# Interface edits in an antibody Fv designed against a superoxide dismutase

The target is a superoxide dismutase from the DPANN group.

Target sequence: MYKAKRLEFSPKKLKGISEKQIKLHHDKHYVGYVNKRNKIENKLKKGDLDHIRELKKGESHNASGMILHEIYFDCLGGKGLKPKGDLMKKINEDFGSYAKWKKEFKACATAARGWVLLCYDWRDHKLHNYVVDFHDGGAVWGAAPIMAMDMWEHAYYLDFGPEKTKYVDAFFKNIDWSKVEEMFERYTEE

Starting Fv, numbered sequentially along each chain: VH: EVQLVESGGGLVQPGGSLRLSCATSGYDFDDHFIHWMRQAPGKGLEWVAGILPEVDVASHNQRFMDRFTISVDKSTSTAYMQMNSLRAEDTAVYYCARSGGSEGGQHHGIFGVWGQGTLVTVSS VL: DIQMTQSPSSLSASVGDRVTITCRASQDIGDNLNWYQQKPGKAPKLLIYYASSLQSGVPSRFSGSGSGTDYTLTISSLQPEDFATYYCQQLKFPPLTFGQGTKVEIK

Backbone model:
Amino acid sequence: MYKAKRLEFSPKKLKGISEKQIKLHHDKHYVGYVNKRNKIENKLKKGDLDHIRELKKGESHNASGMILHEIYFDCLGGKGLKPKGDLMKKINEDFGSYAKWKKEFKACATAARGWVLLCYDWRDHKLHNYVVDFHDGGAVWGAAPIMAMDMWEHAYYLDFGPEKTKYVDAFFKNIDWSKVEEMFERYTEE
Amino acid sequence: EVQLVESGGGLVQPGGSLRLSCATSGYDFDDHFIHWMRQAPGKGLEWVAGILPEVDVASHNQRFMDRFTISVDKSTSTAYMQMNSLRAEDTAVYYCARSGGSEGGQHHGIFGVWGQGTLVTVSS
Amino acid sequence: DIQMTQSPSSLSASVGDRVTITCRASQDIGDNLNWYQQKPGKAPKLLIYYASSLQSGVPSRFSGSGSGTDYTLTISSLQPEDFATYYCQQLKFPPLTFGQGTKVEIK
């Protein structure tokens, strides 16, 4: 049985994203994915093959929802400055500069209908930005997310209504680059 | 089965008020945007307002927002539209519609499920 | 507000014909355009979202194309049940706005 992870930052200390917004996002939506994943896995364990298509599609949806929200929350609670160390070097190599990466990532976020991801792809050994319309669809197989920005309305609508670009700016002010670096290093080590 | 049923339409005099209801069933009311559109006889569609019940945040067409207010009651899974200072040009069929939500695969501006509408006639 | 202009305002066609309806936005809306069908006395029904994505349960004879400011709804082989009025709607800039409609009549 999966357990919901606690936030590793004080929800009161985010810049431009309210405590109420983060708690609703975590306690209702993220916890909901964890609970639905557990319910589906219990039904599959009991051998319910008559509903296998619905159960399996629900499984990937809720498992991916759980995983992406965990990455999203792990990305928050920092000072939103710039990455340092090896991740910054890699961004410069793969995108040309941090500024070019950030401009592209923000454009992806504004266009996104689900998620925008920064991924490390172990096949070409490069970082990529991906726009993902579903929790379990639109990503590239073999590309591991190191940063996820949730662009579903449940992530921002309380604070920002329809103003996605203001939410995107607020996300950047809160990035915990040390956590993103940690994820990057996990996927680039043997 | 997802269902939306409008009610509360009828004949009203200019300057009067009316409250429309949209009773919903078959889905998690909190998780999807709900909207009001209207269609005057023989005319096209106009978007009036939308609201996300989970957070009780509305978006209004500025053309109507001084007179028309969208609201929700989560305990009854019902959306409302309060219409005040009604004019003859407000005569229309009023539809509620559900769009994509905070969890849905479709954007909140994609009206995938509609009610059958309720007629409001404003006439002296 | 974004104005959505449909052409033609009405048309008549025979069963089996290819029908094309156009929609123009007053400014660039990318692929943020939906198409609806409305039969007399009925609520609108979503056909196409995001310019070209077919809604579940909609026959494959319906297709949408376009981006930027110009969009097209195509019915590849008109059927008797396709007699209706068709509306485009943009979803990029509030307020959400609809075209004035295109009435399709079957001869």

All structures and binding effects described here come from computational predictions of the complex, not from measurements.

## 1. VH V57L + H108E

This pair of edits is predicted to diminish binding sharply. In the parent, initially the starting Fv, VH Val57 in CDR-H2 rests against target Tyr157 and Leu158, and VH His108 in CDR-H3 hydrogen-bonds to target Glu153. The mutant cannot be placed reliably on the target, and the effects of the two edits cannot be separated.

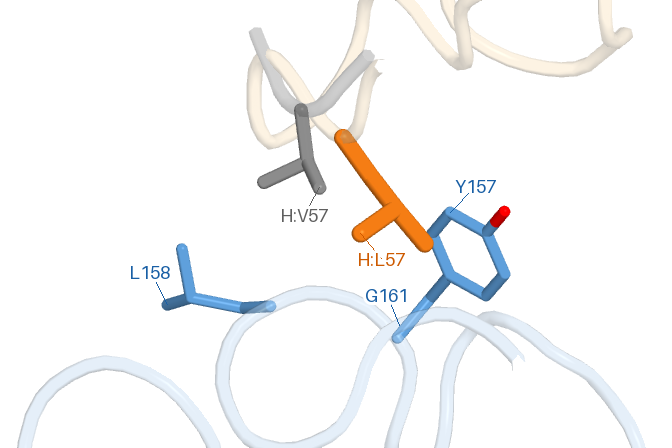
VH V57L overlaid on the parent's pose near target Tyr157, Leu158 and Gly161, with the old side chain gray, the new one orange and target residues blue. Throughout, dashed lines are the polar contacts of just the one model drawn; the discussion ignores those that don't recur across predictions.

## 2. VH E54R

E54R is predicted to diminish binding severely. VH Glu54 in CDR-H2 lies against target Leu24 and Lys28, forming a salt bridge with the lysine and a hydrogen bond to target His29. With arginine, no dependable complex emerges, probably because the carboxylate that suits these helical residues is gone.

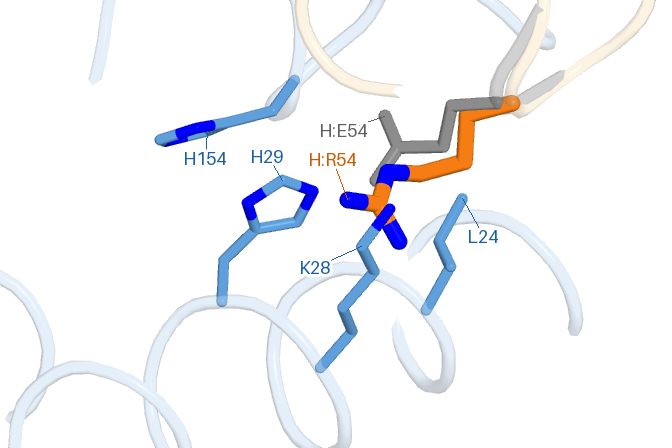
VH E54R overlaid on the parent's pose, with target Leu24, Lys28, His29 and His154.

## 3. VH F29I + V57L

A large loss of binding is predicted, and the binding mode becomes uncertain. VH Phe29 in CDR-H1 has no consistent target contact, whereas VH Val57 meets target Tyr157 and Leu158. As the edit shared with mutant 1, V57L may introduce too much bulk, although it is not tested alone.

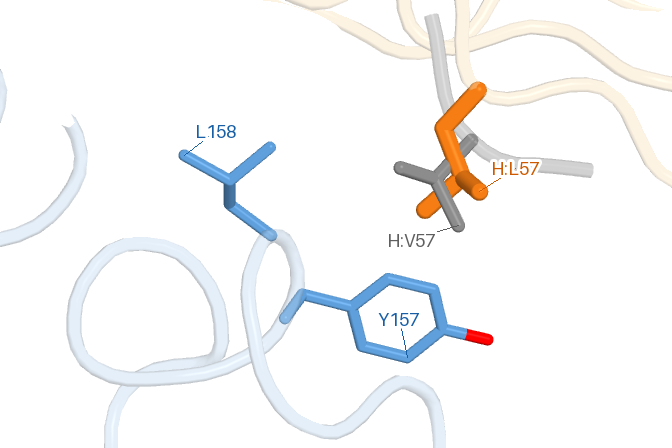
VH V57L with target Tyr157 and Leu158.

## 4. VH D31Q + F33Y

Together these CDR-H1 edits are predicted to diminish binding greatly. VH Asp31 forms a salt bridge with target Lys28, and VH Phe33 sits against target Glu153 and Tyr157. Glutamine lacks the charge and tyrosine adds a hydroxyl that needs room, so either could explain why no credible pose is found.

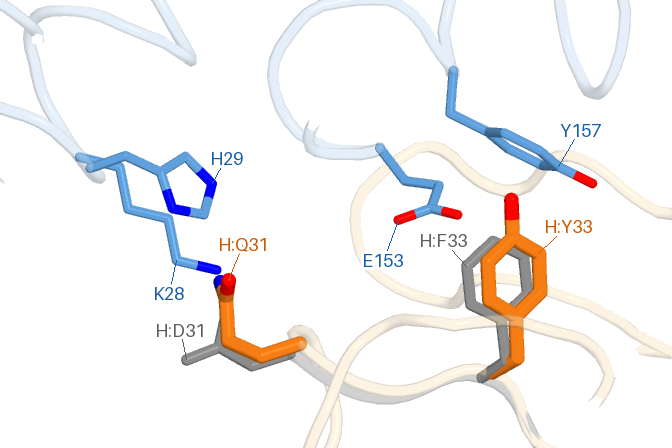
VH D31Q + F33Y overlaid on the parent's pose, with target Lys28, His29, Glu153 and Tyr157.

## 5. VH F33N + VL Y50D

The predicted binding of this mutant falls steeply, and its position on the target is unresolved. It loses both the VH Phe33 ring beside target Glu153 and Tyr157 and the VL Tyr50 ring, in CDR-L2, beside target Arg113. Small polar side chains probably cannot cover the same surfaces, though neither edit is isolated.

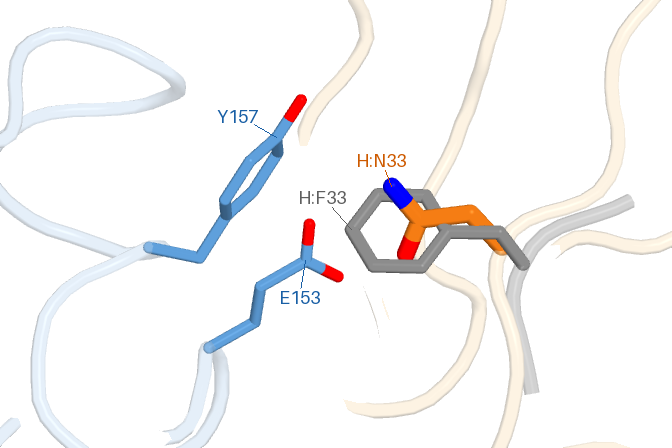
VH F33N with target Glu153 and Tyr157.

## 6. VH E54S

Serine at VH 54 is predicted to diminish binding drastically and gives no trustworthy pose. It is too short and uncharged to reproduce the glutamate's interactions with target Lys28 and His29. Since a small neutral residue fares as poorly as arginine, losing the acid appears sufficient to explain both results.

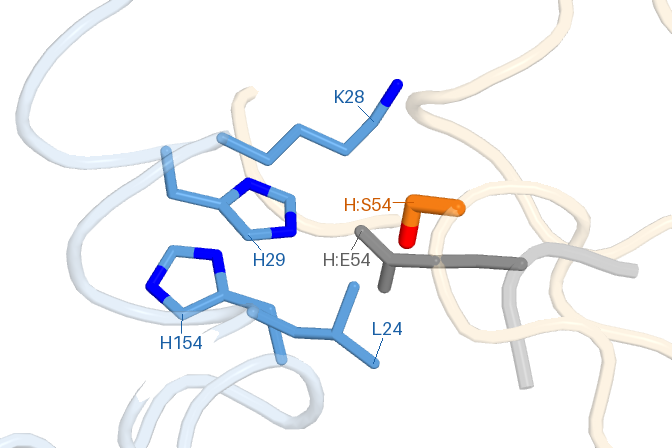
VH E54S with target Leu24, Lys28, His29 and His154.

## 7. VH S59K

S59K is predicted to diminish binding strongly. VH Ser59 in CDR-H2 only grazes target Tyr157, yet the mutant has no well-defined docking position. So slight a contact does not explain the loss, but a long, charged lysine may be hard to accommodate here.

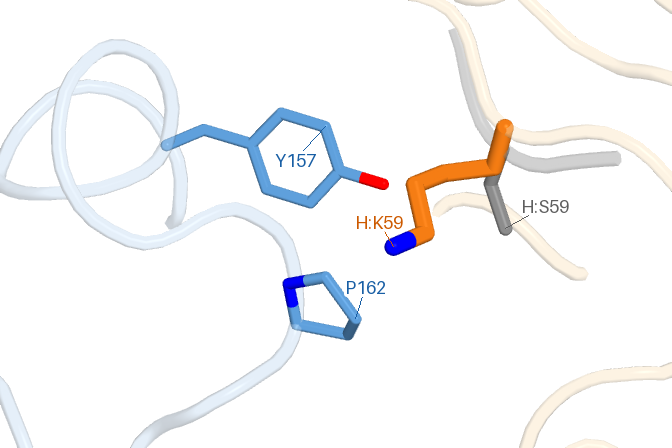
VH S59K with target Tyr157 and Pro162.

## 8. VH D30A

Predicted binding is essentially unchanged, and the parent is retained. VH Asp30 in CDR-H1 is only marginally in contact with target Lys28, as is the alanine that replaces it. An acid that is merely near the lysine therefore seems dispensable.

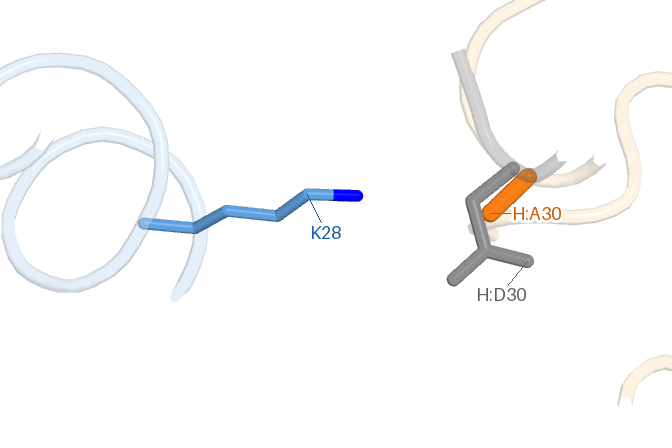
VH D30A with target Lys28.

## 9. VH E54H + S102N

These edits are predicted to diminish binding substantially, leaving no reliable model of the complex. Histidine removes the VH Glu54 charge facing target Lys28, while VH Ser102 in CDR-H3 had made a backbone hydrogen bond to target His154. The result fits the other replacements of VH Glu54, but S102N may also contribute.

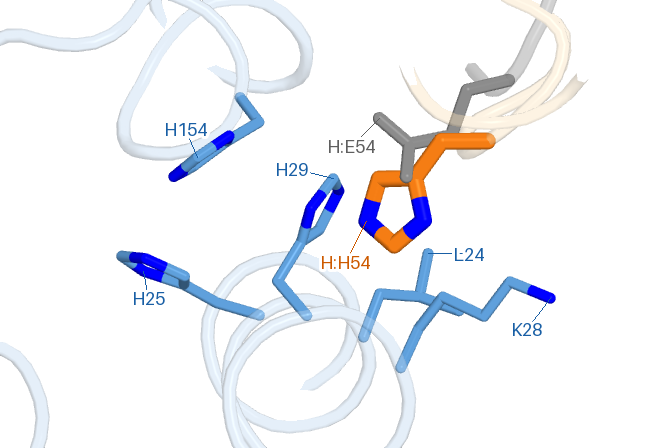
VH E54H with target Leu24, His25, Lys28, His29 and His154.

## 10. VH L52I + VL D31E

Although both edits are conservative, they are predicted to diminish binding sharply. VH Leu52 in CDR-H2 leans on target Tyr157, and VL Asp31 in CDR-L1 forms a salt bridge with target Arg113. Isoleucine branches closer to the backbone and glutamate reaches farther, so either could disturb the fit. The mutant's pose is too uncertain to say which.

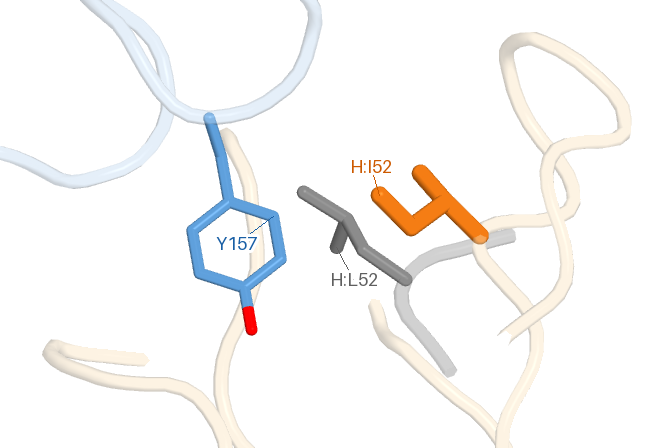
VH L52I with target Tyr157.

## 11. VH L52F + VL D31E

This mutant is predicted to bind about as well as the parent and is not carried forward. VH Phe52 keeps the contact with target Tyr157, but VL Glu31 only brushes target Arg113, and VH Glu54 no longer lies closely against target Lys28. Mutant 10 differs only at VH 52, so phenylalanine suits that position much better than isoleucine in this background.

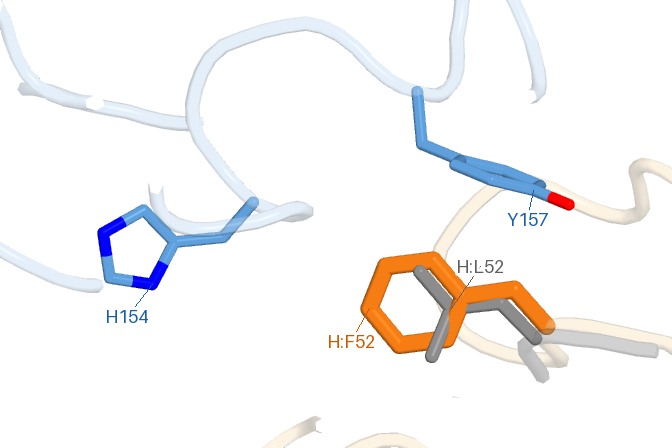
VH L52F with target His154 and Tyr157.

## 12. VH L52F + S102P

This combination is predicted to boost binding and becomes the parent. Where leucine met only target Tyr157, VH Phe52 also covers target Glu153 and His154. VH Pro102 gives up the backbone hydrogen bond to His154 and makes no lasting contact, while VH Glu103 and Gln106 settle against target Trp152. The broader ring and a reshaped CDR-H3 could both help, and neither can take sole credit.

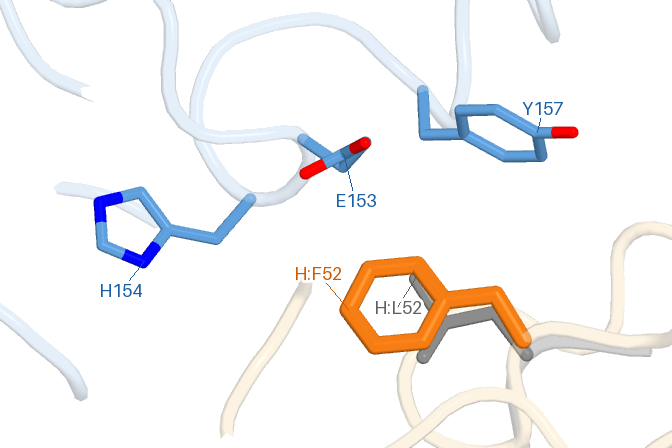
VH L52F with target Glu153, His154 and Tyr157.

## 13. VL L91N

L91N is predicted to diminish binding, and the parent stands. Neither leucine nor asparagine at this CDR-L3 position touches the target consistently, so direct contacts offer no explanation. The leucine may help support the neighboring binder loops.

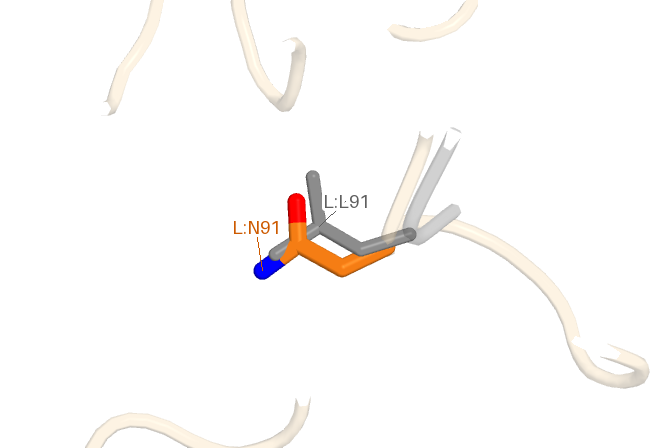
VL L91N, with no target residue close enough to be drawn.

## 14. VH P53V + H108E

The two edits are predicted to boost binding, and both are carried forward. VH 53 in CDR-H2 makes no steady contact with either side chain. VH His108 now only skims target Glu153, whereas VH Glu108 forms a backbone hydrogen bond with it and both hydrogen-bonds to and rests on target Tyr157.

VH His107 also gains hydrogen bonds to target Glu153 and the backbone of target Arg113, while VH Glu103 and Gln106 lose their packing against target Trp152. P53V may contribute indirectly by freeing the backbone. H108E was also part of mutant 1, so its value has to be read alongside the accompanying edits.

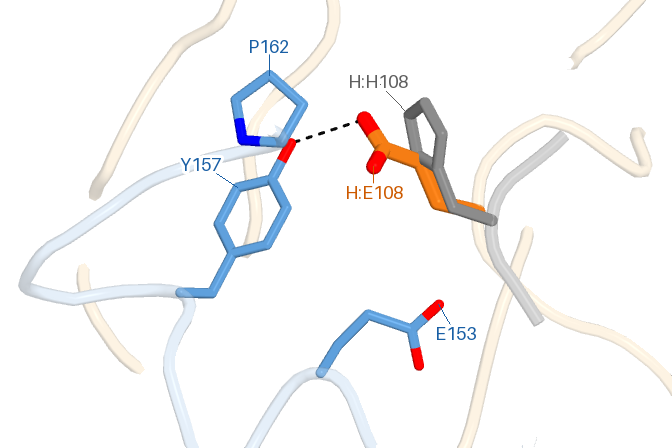
VH H108E with target Glu153, Tyr157 and Pro162.

## 15. VH V55L

V55L is predicted to diminish binding greatly and is discarded. VH Leu55 in CDR-H2 still contacts target Tyr157 and Leu158, as valine did. However, VH Asp31 loses its salt bridge to target Lys28, and VH Glu54 loses its contact with target Leu24. The longer side chain plausibly shifts the binder away from that helix.

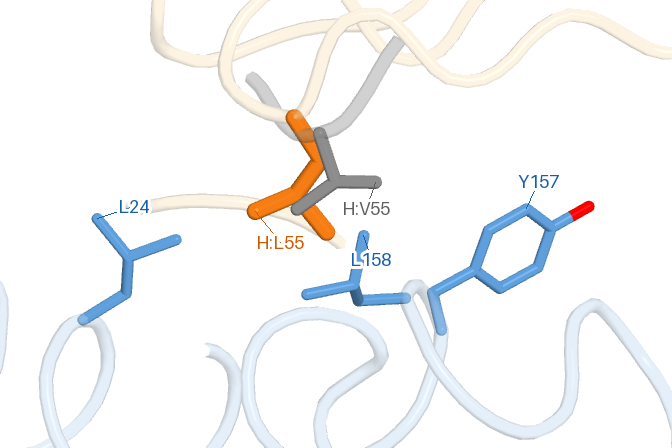
VH V55L with target Leu24, Tyr157 and Leu158.

## 16. VH H107N

H107N is predicted to boost binding and is kept. VH His107 in CDR-H3 had nestled among target Arg113, Trp152 and Glu153, with hydrogen bonds to Glu153 and the Arg113 backbone, whereas asparagine makes no stable contact. VH Glu108 also loses its backbone bond to target Glu153 and its packing against target Tyr157.

In exchange, VH Glu103 gains a backbone hydrogen bond to target His29 and both bonds to and lies against target Tyr33. The smaller residue may let the loop adopt a better overall fit.

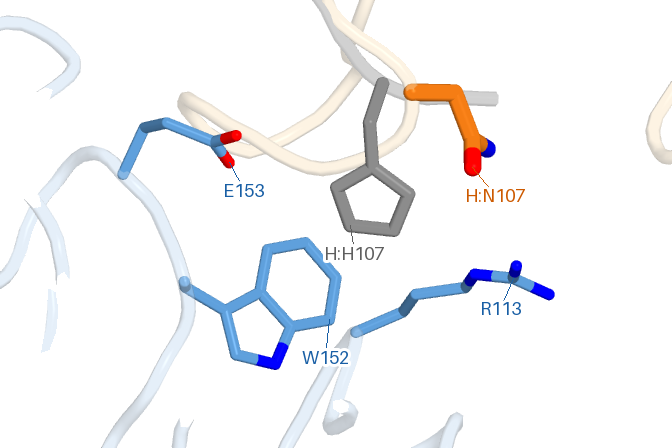
VH H107N with target Arg113, Trp152 and Glu153.

## Final design and preferred interface

Mutant 16 is the best design, carrying VH L52F + P53V + S102P + H107N + H108E. Its interface is modelled with confidence, and it is predicted to bind far better than the starting Fv.

Final Fv: VH: EVQLVESGGGLVQPGGSLRLSCATSGYDFDDHFIHWMRQAPGKGLEWVAGIFVEVDVASHNQRFMDRFTISVDKSTSTAYMQMNSLRAEDTAVYYCARSGGPEGGQNEGIFGVWGQGTLVTVSS VL: DIQMTQSPSSLSASVGDRVTITCRASQDIGDNLNWYQQKPGKAPKLLIYYASSLQSGVPSRFSGSGSGTDYTLTISSLQPEDFATYYCQQLKFPPLTFGQGTKVEIK

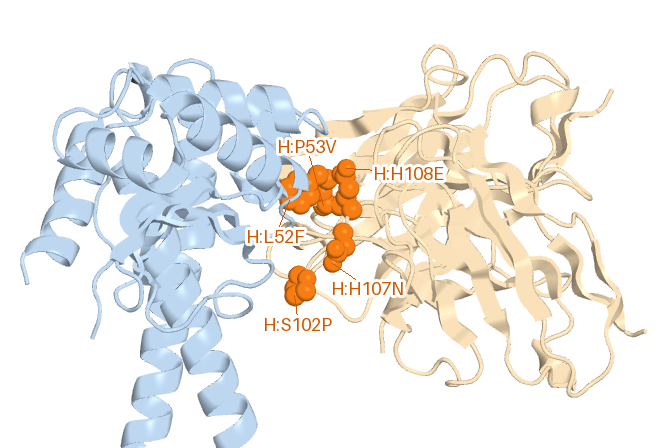
The final complex, with the target pale blue, the binder pale orange and side chains that differ from the start as orange spheres.

The predictions favor acidic side chains facing the target's basic residues. VH Glu54 is the clearest case, engaging target Lys28 and His29. VH Asp31 also pairs with Lys28, while VL Asp31 pairs with target Arg113, assisted by VL Asn32 and Tyr50.

Around target Glu153, His154, Tyr157 and Leu158, they favor closely fitted hydrophobic residues, with phenylalanines at VH 33 and 52 and compact valines at VH 55 and 57. CDR-H3 supplies polar contacts: VH Glu103 hydrogen-bonds to target His29, Tyr33, His61 and His154, and VH Gln106 bonds to the backbone of target Arg113 and Asp133 while resting on target Trp152. The favored loop has proline at VH 102 and asparagine at VH 107, neither in steady contact with the target. VH Glu108 ends up near the like charge of target Glu153, so its own benefit is uncertain.

The predictions argue against replacing VH Glu54, or placing leucine at VH 55, lysine at VH 59 or asparagine at VL 91. Leucine at VH 57, isoleucine at VH 52 and replacements of VH Phe33 also look unfavorable, although these are seen only in combination with other edits.